# Reading a nanobody interface on RegX3, one mutant at a time

Our target is RegX3, a sensory transduction protein from Bacillota. The site we are looking at is a run of loops flanked by helices and strands, and our binder is a nanobody of 116 residues.

Here is the target: MKELLSRVNALIRRAYGQTEDKQLSFGGIVINTATRTVTRNGEKVMLAQREFDLLVYLCRNRNTAIPKEKLLSEVWGAFSEVEPSTLTVHIRWLREKLEDDPASPKYIKTVWRLGYMLEVDE

And here is the starting nanobody: EVQLVESGGGLVQAGGSLGLSCSASGLVSEINNMGWYRQAPGKQREFVARILIIGLTKYADTVKGRFTISRDNAKNTVYLQMNSLKPEDTAVYYCSSKSINSPRYWGQGTLVTVSS

A model of the two together, with the target as the first chain:
Amino acid sequence: MKELLSRVNALIRRAYGQTEDKQLSFGGIVINTATRTVTRNGEKVMLAQREFDLLVYLCRNRNTAIPKEKLLSEVWGAFSEVEPSTLTVHIRWLREKLEDDPASPKYIKTVWRLGYMLEVDE
Amino acid sequence: EVQLVESGGGLVQAGGSLGLSCSASGLVSEINNMGWYRQAPGKQREFVARILIIGLTKYADTVKGRFTISRDNAKNTVYLQMNSLKPEDTAVYYCSSKSINSPRYWGQGTLVTVSS
């Protein structure tokens, strides 16, 4: 029974060109989505719930600029009354924890007049 | 699903120019990032250029100043103008697209050969 389910799941992943990533990584940062843990160069980094959710969403959509409104709706929910400044603050917190220079980020970039992008070489 | 078809590859003399194009079809309404990668024989595929839907570009250092990426959003087409070509630019060039909540898609590639 487990073998059949495993085969079906593998076929679904190949057919859709997607996988549910349990571990994501970039630039020495490792994210375990099952345990909701993040390390940077092997050292644990503590993220609040929405910081983690924002990071995972950006990472799953790496190299794609995401509009601010979509980030707000996907991370905080479509009917939440969250101000745009909440997103800005969470981006700042992520940069402070994950970037070598938060003022000149290497990965978590602002795309002016649009939103944000986690950009990595691929 | 998105299908990508490259065209414009061929043989060109060193110092010459060549233009590539890539047409996207299928679920194209959410294409956000289009770009070009290349792979020379025996080497890993490498980034060449990308252009966001709002027109912002990025280039690999090895091509900056010589290559220009552009896009026509109405035609869902991306272009790569390659000037001052060198033998080391010889590669199969692949078009790529990435949209929000979708995998990255690849074209079949077009061969560019730069002689002498």

Numbering runs sequentially along each chain, not by an antibody scheme. Every structure and outcome here is a computed prediction, untested by experiment.

At the outset, the binder's CDR1 meets the target's Asn63 to Ala65. CDR2 lies against hydrophobic strand residues and nearby charges, while CDR3 reaches the target's Asn61, Ile66, Lys70 and Glu122. Replacements are always in the binder, and each mutant is built on and compared with the best design so far, the incumbent.

## 1. Positions 50, 100 and 103

We begin with arginine 50 to tyrosine, isoleucine 100 to aspartate and proline 103 to tyrosine. In CDR2, Arg50 forms a salt bridge with the target's Glu119. In CDR3, Ile100 rests on the target's Thr64, Ile66 and Lys70, while Pro103 has no steady partner.

The predicted effect on target engagement is a large reduction. No reliable pose emerges. Losing a charge pair and a hydrophobic contact together may explain it, but we cannot apportion the blame.

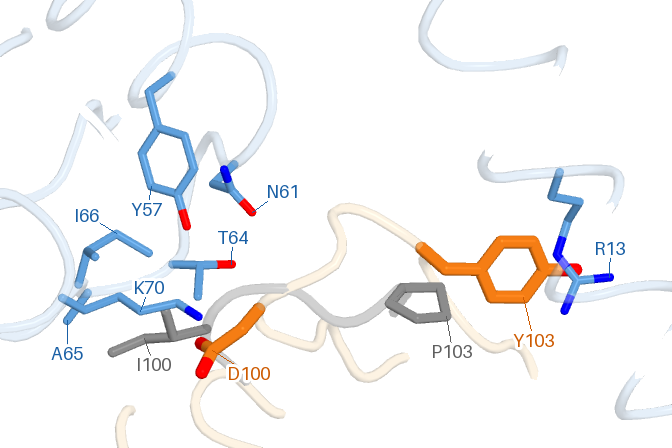
Isoleucine 100 to aspartate and proline 103 to tyrosine near target Thr64, Ile66 and Lys70, with old side chains gray, new ones orange and target residues blue. In every panel, a dashed line is a polar contact in that particular model; the text goes by what most predictions agree on, which may be fewer bonds.

## 2. Positions 33 and 50

Now we pair asparagine 33 to glutamate with arginine 50 to tyrosine. Asn33, in CDR1, hydrogen-bonds to the backbone of the target's Asn63, and Arg50 pairs with its Glu119.

Carrying both, the nanobody is probably a much weaker binder than the incumbent. Its placement is uncertain. Both replacements make the binder more negative near an acidic partner, which may be unwelcome.

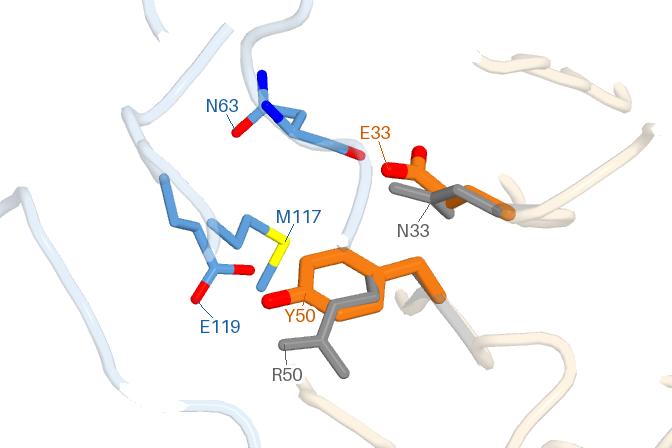
Arginine 50 to tyrosine and asparagine 33 to glutamate, superimposed near target Asn63, Met117 and Glu119.

## 3. Positions 100 and 103

Next come isoleucine 100 to arginine and proline 103 to glutamine. Of the old residues, only Ile100 holds the target steadily, at Thr64, Ile66 and Lys70.

The pair likely disfavors complex formation strongly, and no convincing complex appears. Arginine may sit poorly near the target's Lys70, or the loop may miss proline's stiffness.

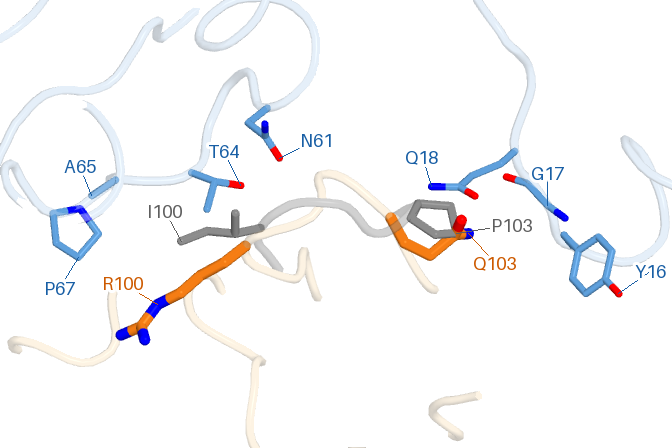
Isoleucine 100 to arginine and proline 103 to glutamine, superimposed near target Asn61, Thr64 and Pro67.

## 4. Position 32

Take asparagine 32 to tyrosine, in CDR1. Asn32 leans on the target's Thr64 and hydrogen-bonds to the backbone of Ala65.

This mutant should, by prediction, bind less avidly than the incumbent. We get no dependable pose. A bulky ring presumably cannot reproduce the small amide's close approach to the backbone.

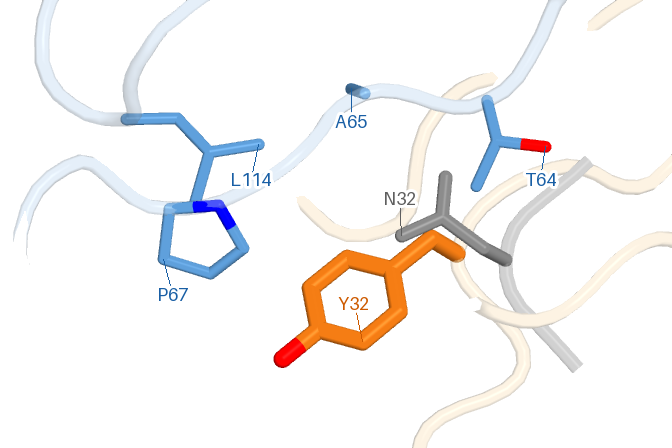
Asparagine 32 to tyrosine beside target Thr64, Ala65 and Pro67.

## 5. Position 58

Here we have lysine 58 to arginine, in CDR2. Lys58 pairs with the target's Asp121 and lies near the like charge of Lys109.

Given this replacement, the mutant is expected to surpass the incumbent in binding. Arg58 keeps both neighbors and adds packing and a salt bridge with the target's Glu119. Its broad guanidinium group plausibly serves two carboxylates better than lysine's amine can. We carry it forward.

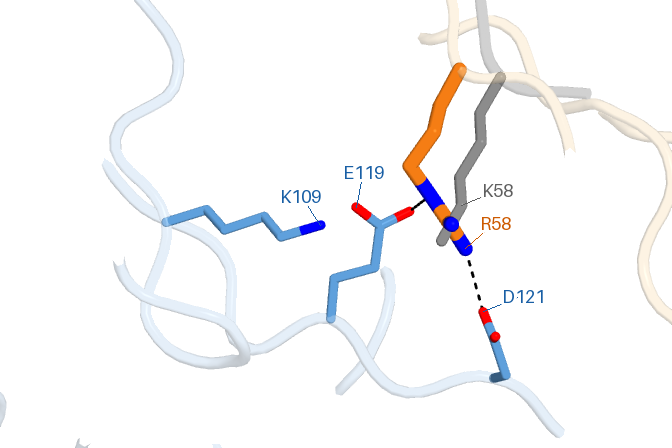
Lysine 58 to arginine with target Lys109, Glu119 and Asp121.

## 6. Position 52

Staying in CDR2, consider leucine 52 to tyrosine. Leu52 currently touches the target's Val111 and Met117.

Predicted recognition of the target improves over the incumbent. Tyr52 keeps Met117, spreads across Asn63, Thr64 and Ala65, and hydrogen-bonds to the Asn63 backbone. A ring with a polar tip seems suited to this junction of strand and loop.

The neighbors rearrange too. The binder's Arg50 trades the target's Glu119 for Glu122, which framework Tyr37 also engages, while Arg58 lets go of Asp121. This becomes the incumbent.

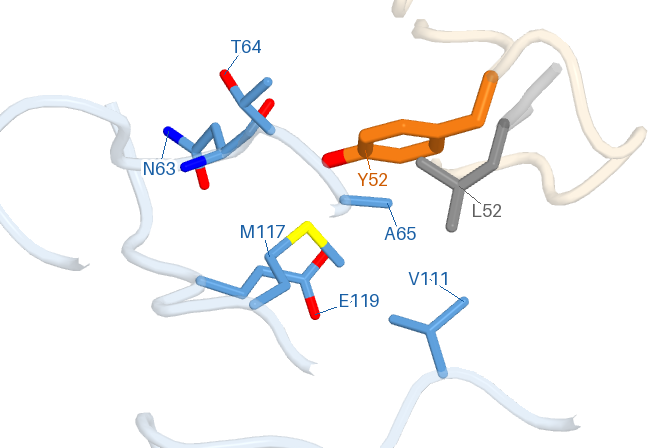
Leucine 52 to tyrosine among target Asn63, Thr64, Ala65 and Met117.

## 7. Position 50

What about arginine 50 to phenylalanine? Arg50 now lies against the target's Asn63 and pairs with Glu122.

Modelled engagement falls sharply, and the binder finds no settled position. A rigid, uncharged ring is probably a poor partner for these polar residues.

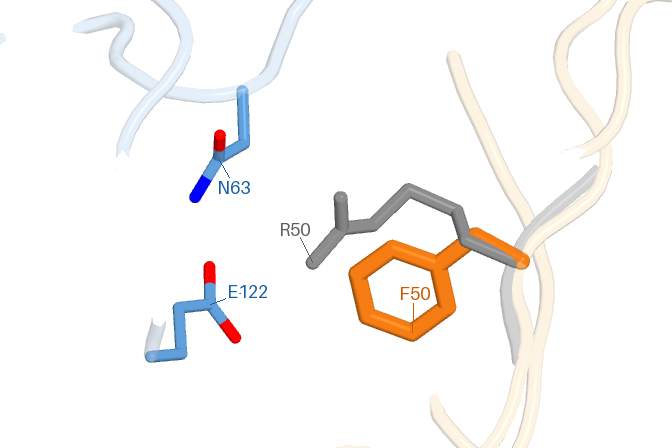
Arginine 50 to phenylalanine, superimposed near target Asn63 and Glu122.

## 8. Positions 52 and 100

This mutant combines tyrosine 52 to proline with isoleucine 100 to valine. Tyr52 covers the target's Asn63 to Ala65 and Met117, and Ile100 now rests on Ile66.

With these, we probably have a far weaker binder, and the pose is unresolved. Proline removes the ring and constrains the backbone, so it is the natural suspect, though valine may contribute.

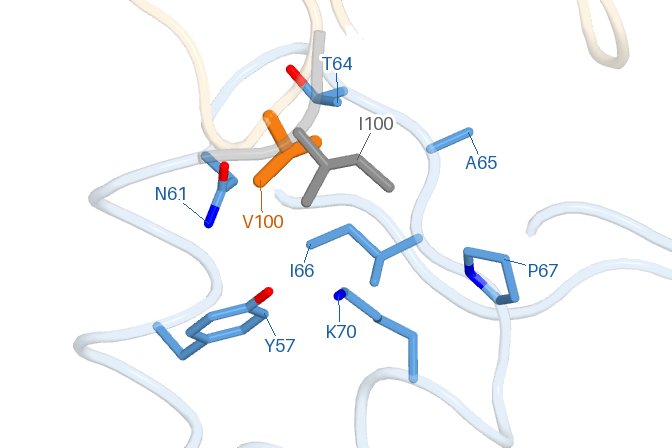
Isoleucine 100 to valine, superimposed near target Thr64, Ile66 and Lys70.

## 9. Positions 28 and 101

Now take valine 28 to isoleucine and asparagine 101 to glycine. Val28, in CDR1, has no steady contact. Asn101, in CDR3, packs against the target's Tyr57 and hydrogen-bonds to both Tyr57 and Asn61.

Together they likely disfavor complex formation. Ile28 gains no partner, Gly101 keeps only a backbone bond to the target's Asn61, and the binder's Arg104 loses its salt bridge to Glu122. The missing side chain at 101 is the likelier cause.

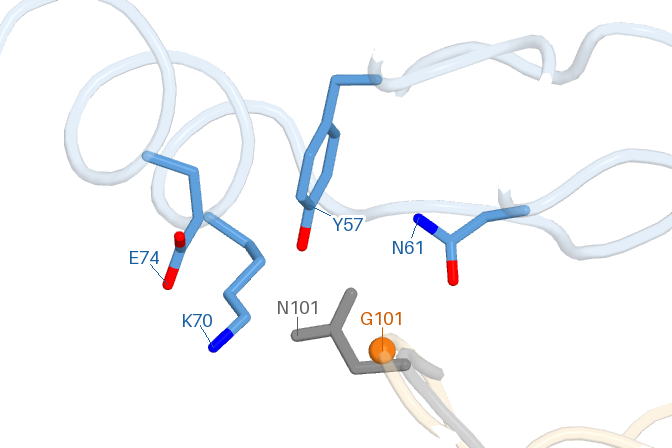
Asparagine 101 to glycine near target Tyr57 and Asn61.

## 10. Position 52

Next is tyrosine 52 to serine, at the residue spanning the target's Asn63 to Ala65 and Met117.

The prediction is that this mutant should bind far less avidly. It yields no trustworthy pose. Serine retains a hydroxyl but lacks the reach and surface, suggesting that this position needs bulk.

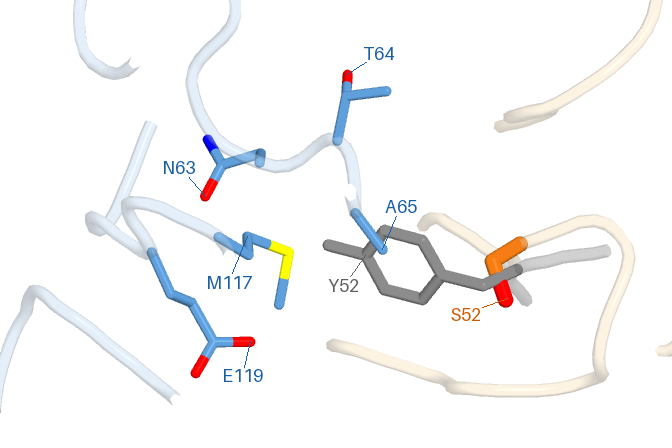
Tyrosine 52 to serine near target Asn63, Thr64, Ala65 and Met117.

## 11. Positions 32, 54 and 99

Here we make asparagine 32 to proline, isoleucine 54 to valine and serine 99 to glutamate. Asn32 holds the target's Thr64 and Ala65, Ile54 in CDR2 touches Leu114, and Ser99 in CDR3 has no steady partner.

The mutant is expected to fall far short of the incumbent in binding. Neither Pro32 nor Glu99 makes a lasting contact, and Val54 only grazes the target's Val111. Two footholds loosen at once, which probably accounts for the drop.

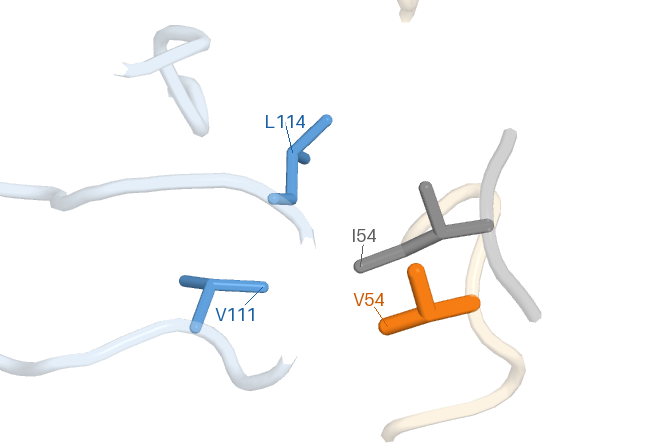
Isoleucine 54 to valine beside target Val111 and Leu114.

## 12. Position 100

Consider isoleucine 100 to tyrosine alone. The old side chain sits on the target's Ile66.

Computed recognition is much poorer than the incumbent's. Yet Tyr100 touches the target's Thr64, Ile66, Pro67 and Lys70, and hydrogen-bonds to the Ala65 backbone. The contacts do not explain this result, and they warn us against equating more contact with a better design.

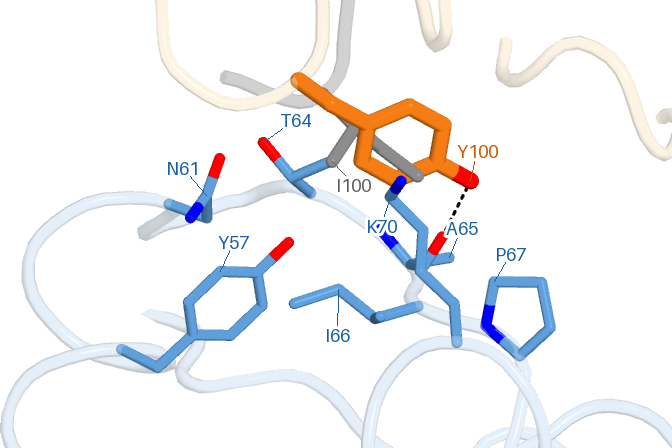
Isoleucine 100 to tyrosine among target Thr64, Ile66, Pro67 and Lys70.

## 13. Positions 33 and 101

We turn to asparagine 33 to glutamine with asparagine 101 to leucine. Asn33 bonds to the target's Asn63 backbone, and Asn101 to Tyr57 and Asn61.

Predicted engagement is greatly reduced. Gln33 keeps its bond, while the binder's Tyr52 shifts its own from the target's Asn63 to Glu119. Leu101 packs against Tyr57 and Asn61 but forms no side-chain hydrogen bonds, so filling that space is apparently insufficient.

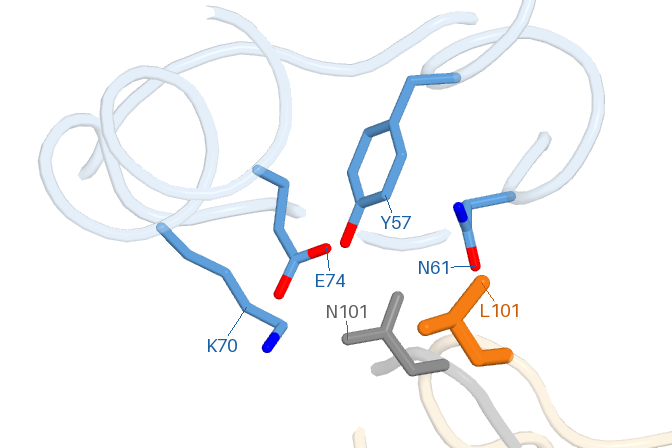
Asparagine 101 to leucine near target Tyr57 and Asn61.

## 14. Positions 55 and 101

Now come glycine 55 to aspartate and asparagine 101 to aspartate. Gly55, in CDR2, has no steady contact, and Asn101 again holds the target's Tyr57 and Asn61.

Carrying these, the nanobody is probably a stronger binder than the incumbent. Asp101 preserves the hydrogen bonds and adds a salt bridge to the target's Lys70, despite acidic Glu74 nearby. Asp55 finds no partner. Elsewhere, the binder's Ile54 picks up Val111 and Arg104 loses its bridge to Glu122. The new charge pair is the plausible driver, though it is not tested alone. We keep both replacements.

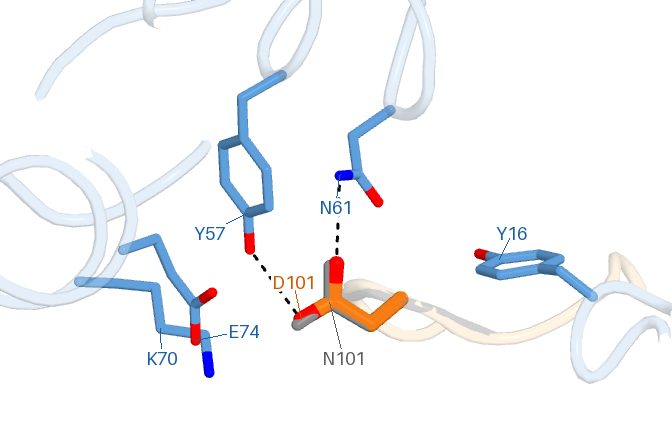
Asparagine 101 to aspartate, superimposed near target Tyr57, Asn61, Lys70 and Glu74.

## 15. Positions 32, 54 and 104

This time it is asparagine 32 to arginine, isoleucine 54 to leucine and arginine 104 to lysine. Asn32 holds the target's Thr64 and Ala65, Ile54 covers Val111 and Leu114, and Arg104 in CDR3 only brushes Asn63 and Glu122.

The combination likely disfavors complex formation heavily. Arg32 loses the bond to the target's Ala65 backbone, and Leu54 merely skims Trp112. Lys104 does pair with Glu122, but that apparently cannot offset the losses.

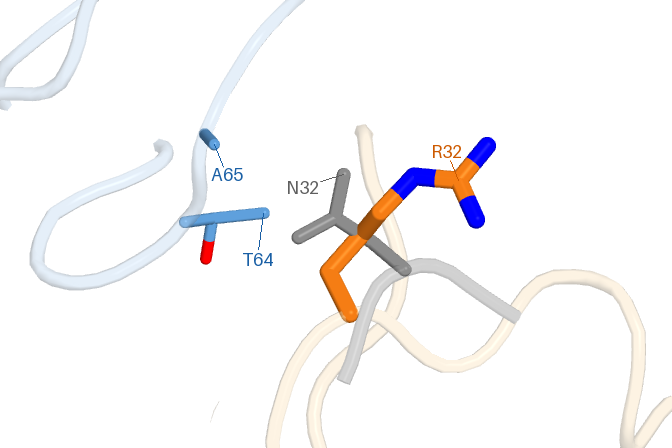
Asparagine 32 to arginine beside target Thr64 and Ala65.

## 16. Position 33

Here is asparagine 33 to glutamine by itself. Asn33 bonds to the target's Asn63 backbone.

In the model, this mutant should bind about as well as the incumbent, which stays. The longer amide keeps the bond, and the binder's Tyr52 again switches to the target's Glu119. Although the background has changed, this points to Leu101 as the main problem in mutant 13.

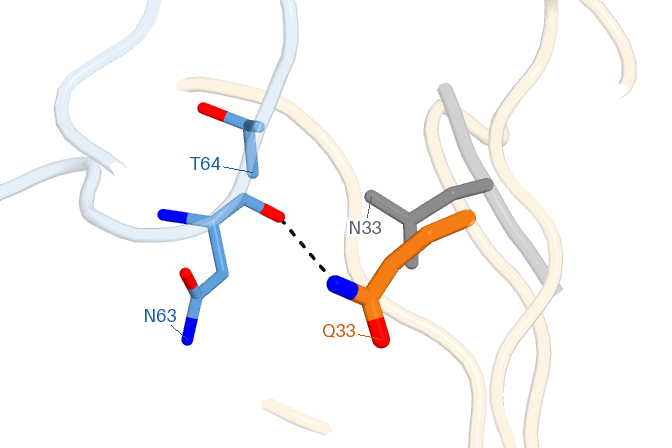
Asparagine 33 to glutamine beside target Asn63 and Thr64.

## 17. Position 50

Take arginine 50 to leucine, at the residue that meets the target's Asn63 and Glu122.

The mutant is expected to fall short of the incumbent in binding. Leu50 hardly reaches Asn63 and cannot form the salt bridge. As with the aromatic replacements, losing a long, positive side chain seems costly.

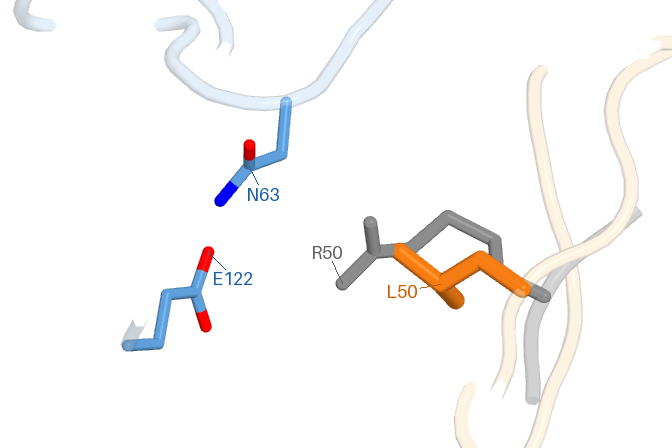
Arginine 50 to leucine near target Asn63 and Glu122.

## 18. Positions 30, 33 and 104

Now we combine glutamate 30 to aspartate, asparagine 33 to histidine and arginine 104 to glutamine. Glu30, in CDR1, has no steady partner. Asn33 bonds to the target's Asn63 backbone, and Arg104 lightly touches Asn63 and Glu122.

Predicted recognition is better than the incumbent's. His33 keeps the backbone bond and adds packing and a hydrogen bond with the target's Thr64, while Asp30 and Gln104 make no steady contact. The imidazole, with two nitrogens and a flat face, may explain the gain, but we cannot separate the three. All go forward.

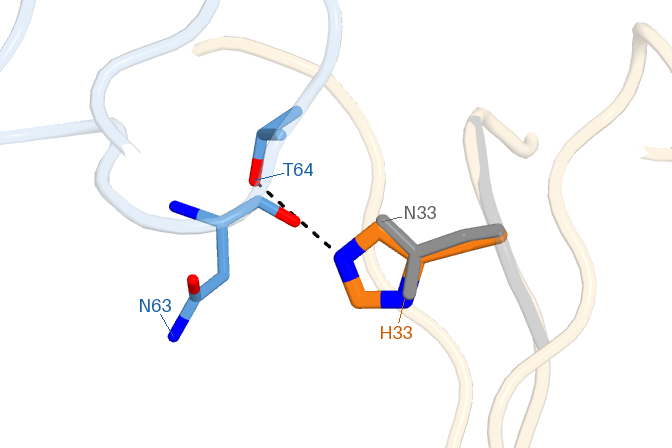
Asparagine 33 to histidine beside target Asn63 and Thr64.

## 19. Position 101

Consider aspartate 101 to glycine. Asp101 engages the target's Tyr57, Asn61 and Lys70.

Computed engagement drops relative to the incumbent. Gly101 retains only the backbone bond to Asn61, and the binder's His33 loses its hydrogen bond to the target's Thr64. This single replacement supports a role for the side chain at 101, perhaps including steadying nearby contacts.

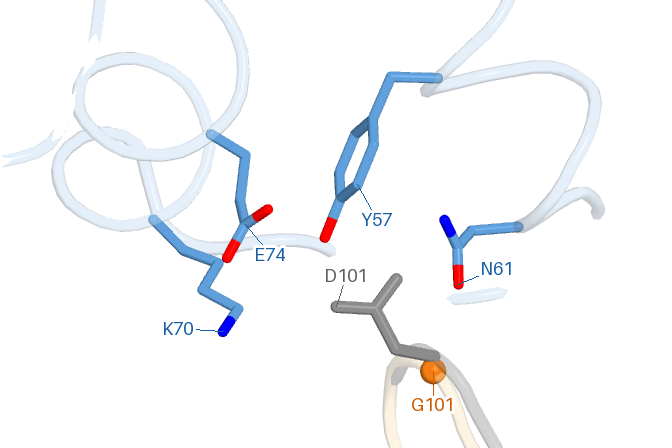
Aspartate 101 to glycine near target Tyr57, Asn61 and Lys70.

## What this target wants

The best design is mutant 18, carrying Asp30, His33, Tyr52, Asp55, Arg58, Asp101 and Gln104. It is predicted to bind far better than the start, with a confidently modelled interface.

Its sequence is: EVQLVESGGGLVQAGGSLGLSCSASGLVSDINHMGWYRQAPGKQREFVARIYIIDLTRYADTVKGRFTISRDNAKNTVYLQMNSLKPEDTAVYYCSSKSIDSPQYWGQGTLVTVSS

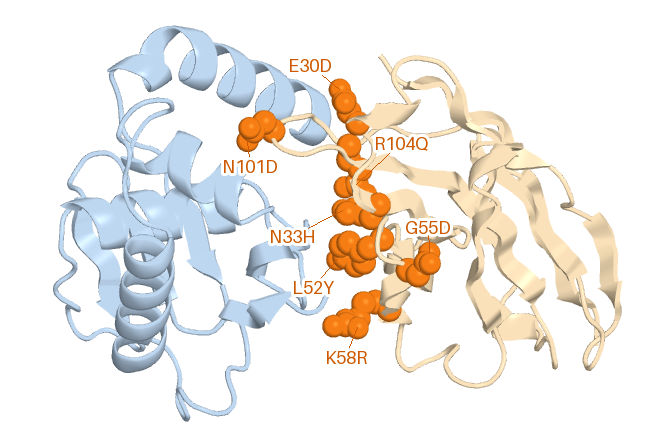
The whole final complex, target pale blue and binder pale orange, with side chains that differ from the start as orange spheres.

The predictions favor a binder that grips the target's Asn63 to Ala65 loop, backbone included. That means a small amide at binder position 32, a hydrogen-bonding side chain such as histidine at 33, and tyrosine at 52, reaching across to the target's Met117.

Around this center, they favor complementary charges: arginines at 50 and 58 for the target's Glu122 and Glu119, and aspartate at 101 for its Tyr57, Asn61 and Lys70. Isoleucine is worth keeping at 54, against the target's Val111 and Leu114, and at 100, against Ile66, although most alternatives there come bundled with other replacements.

They argue against hydrophobic residues at 50, small ones at 52, bulky ones at 32 or 100, and glycine or leucine at 101. Above all, they favor side chains that add a well-matched contact while preserving the polar bonds already in place.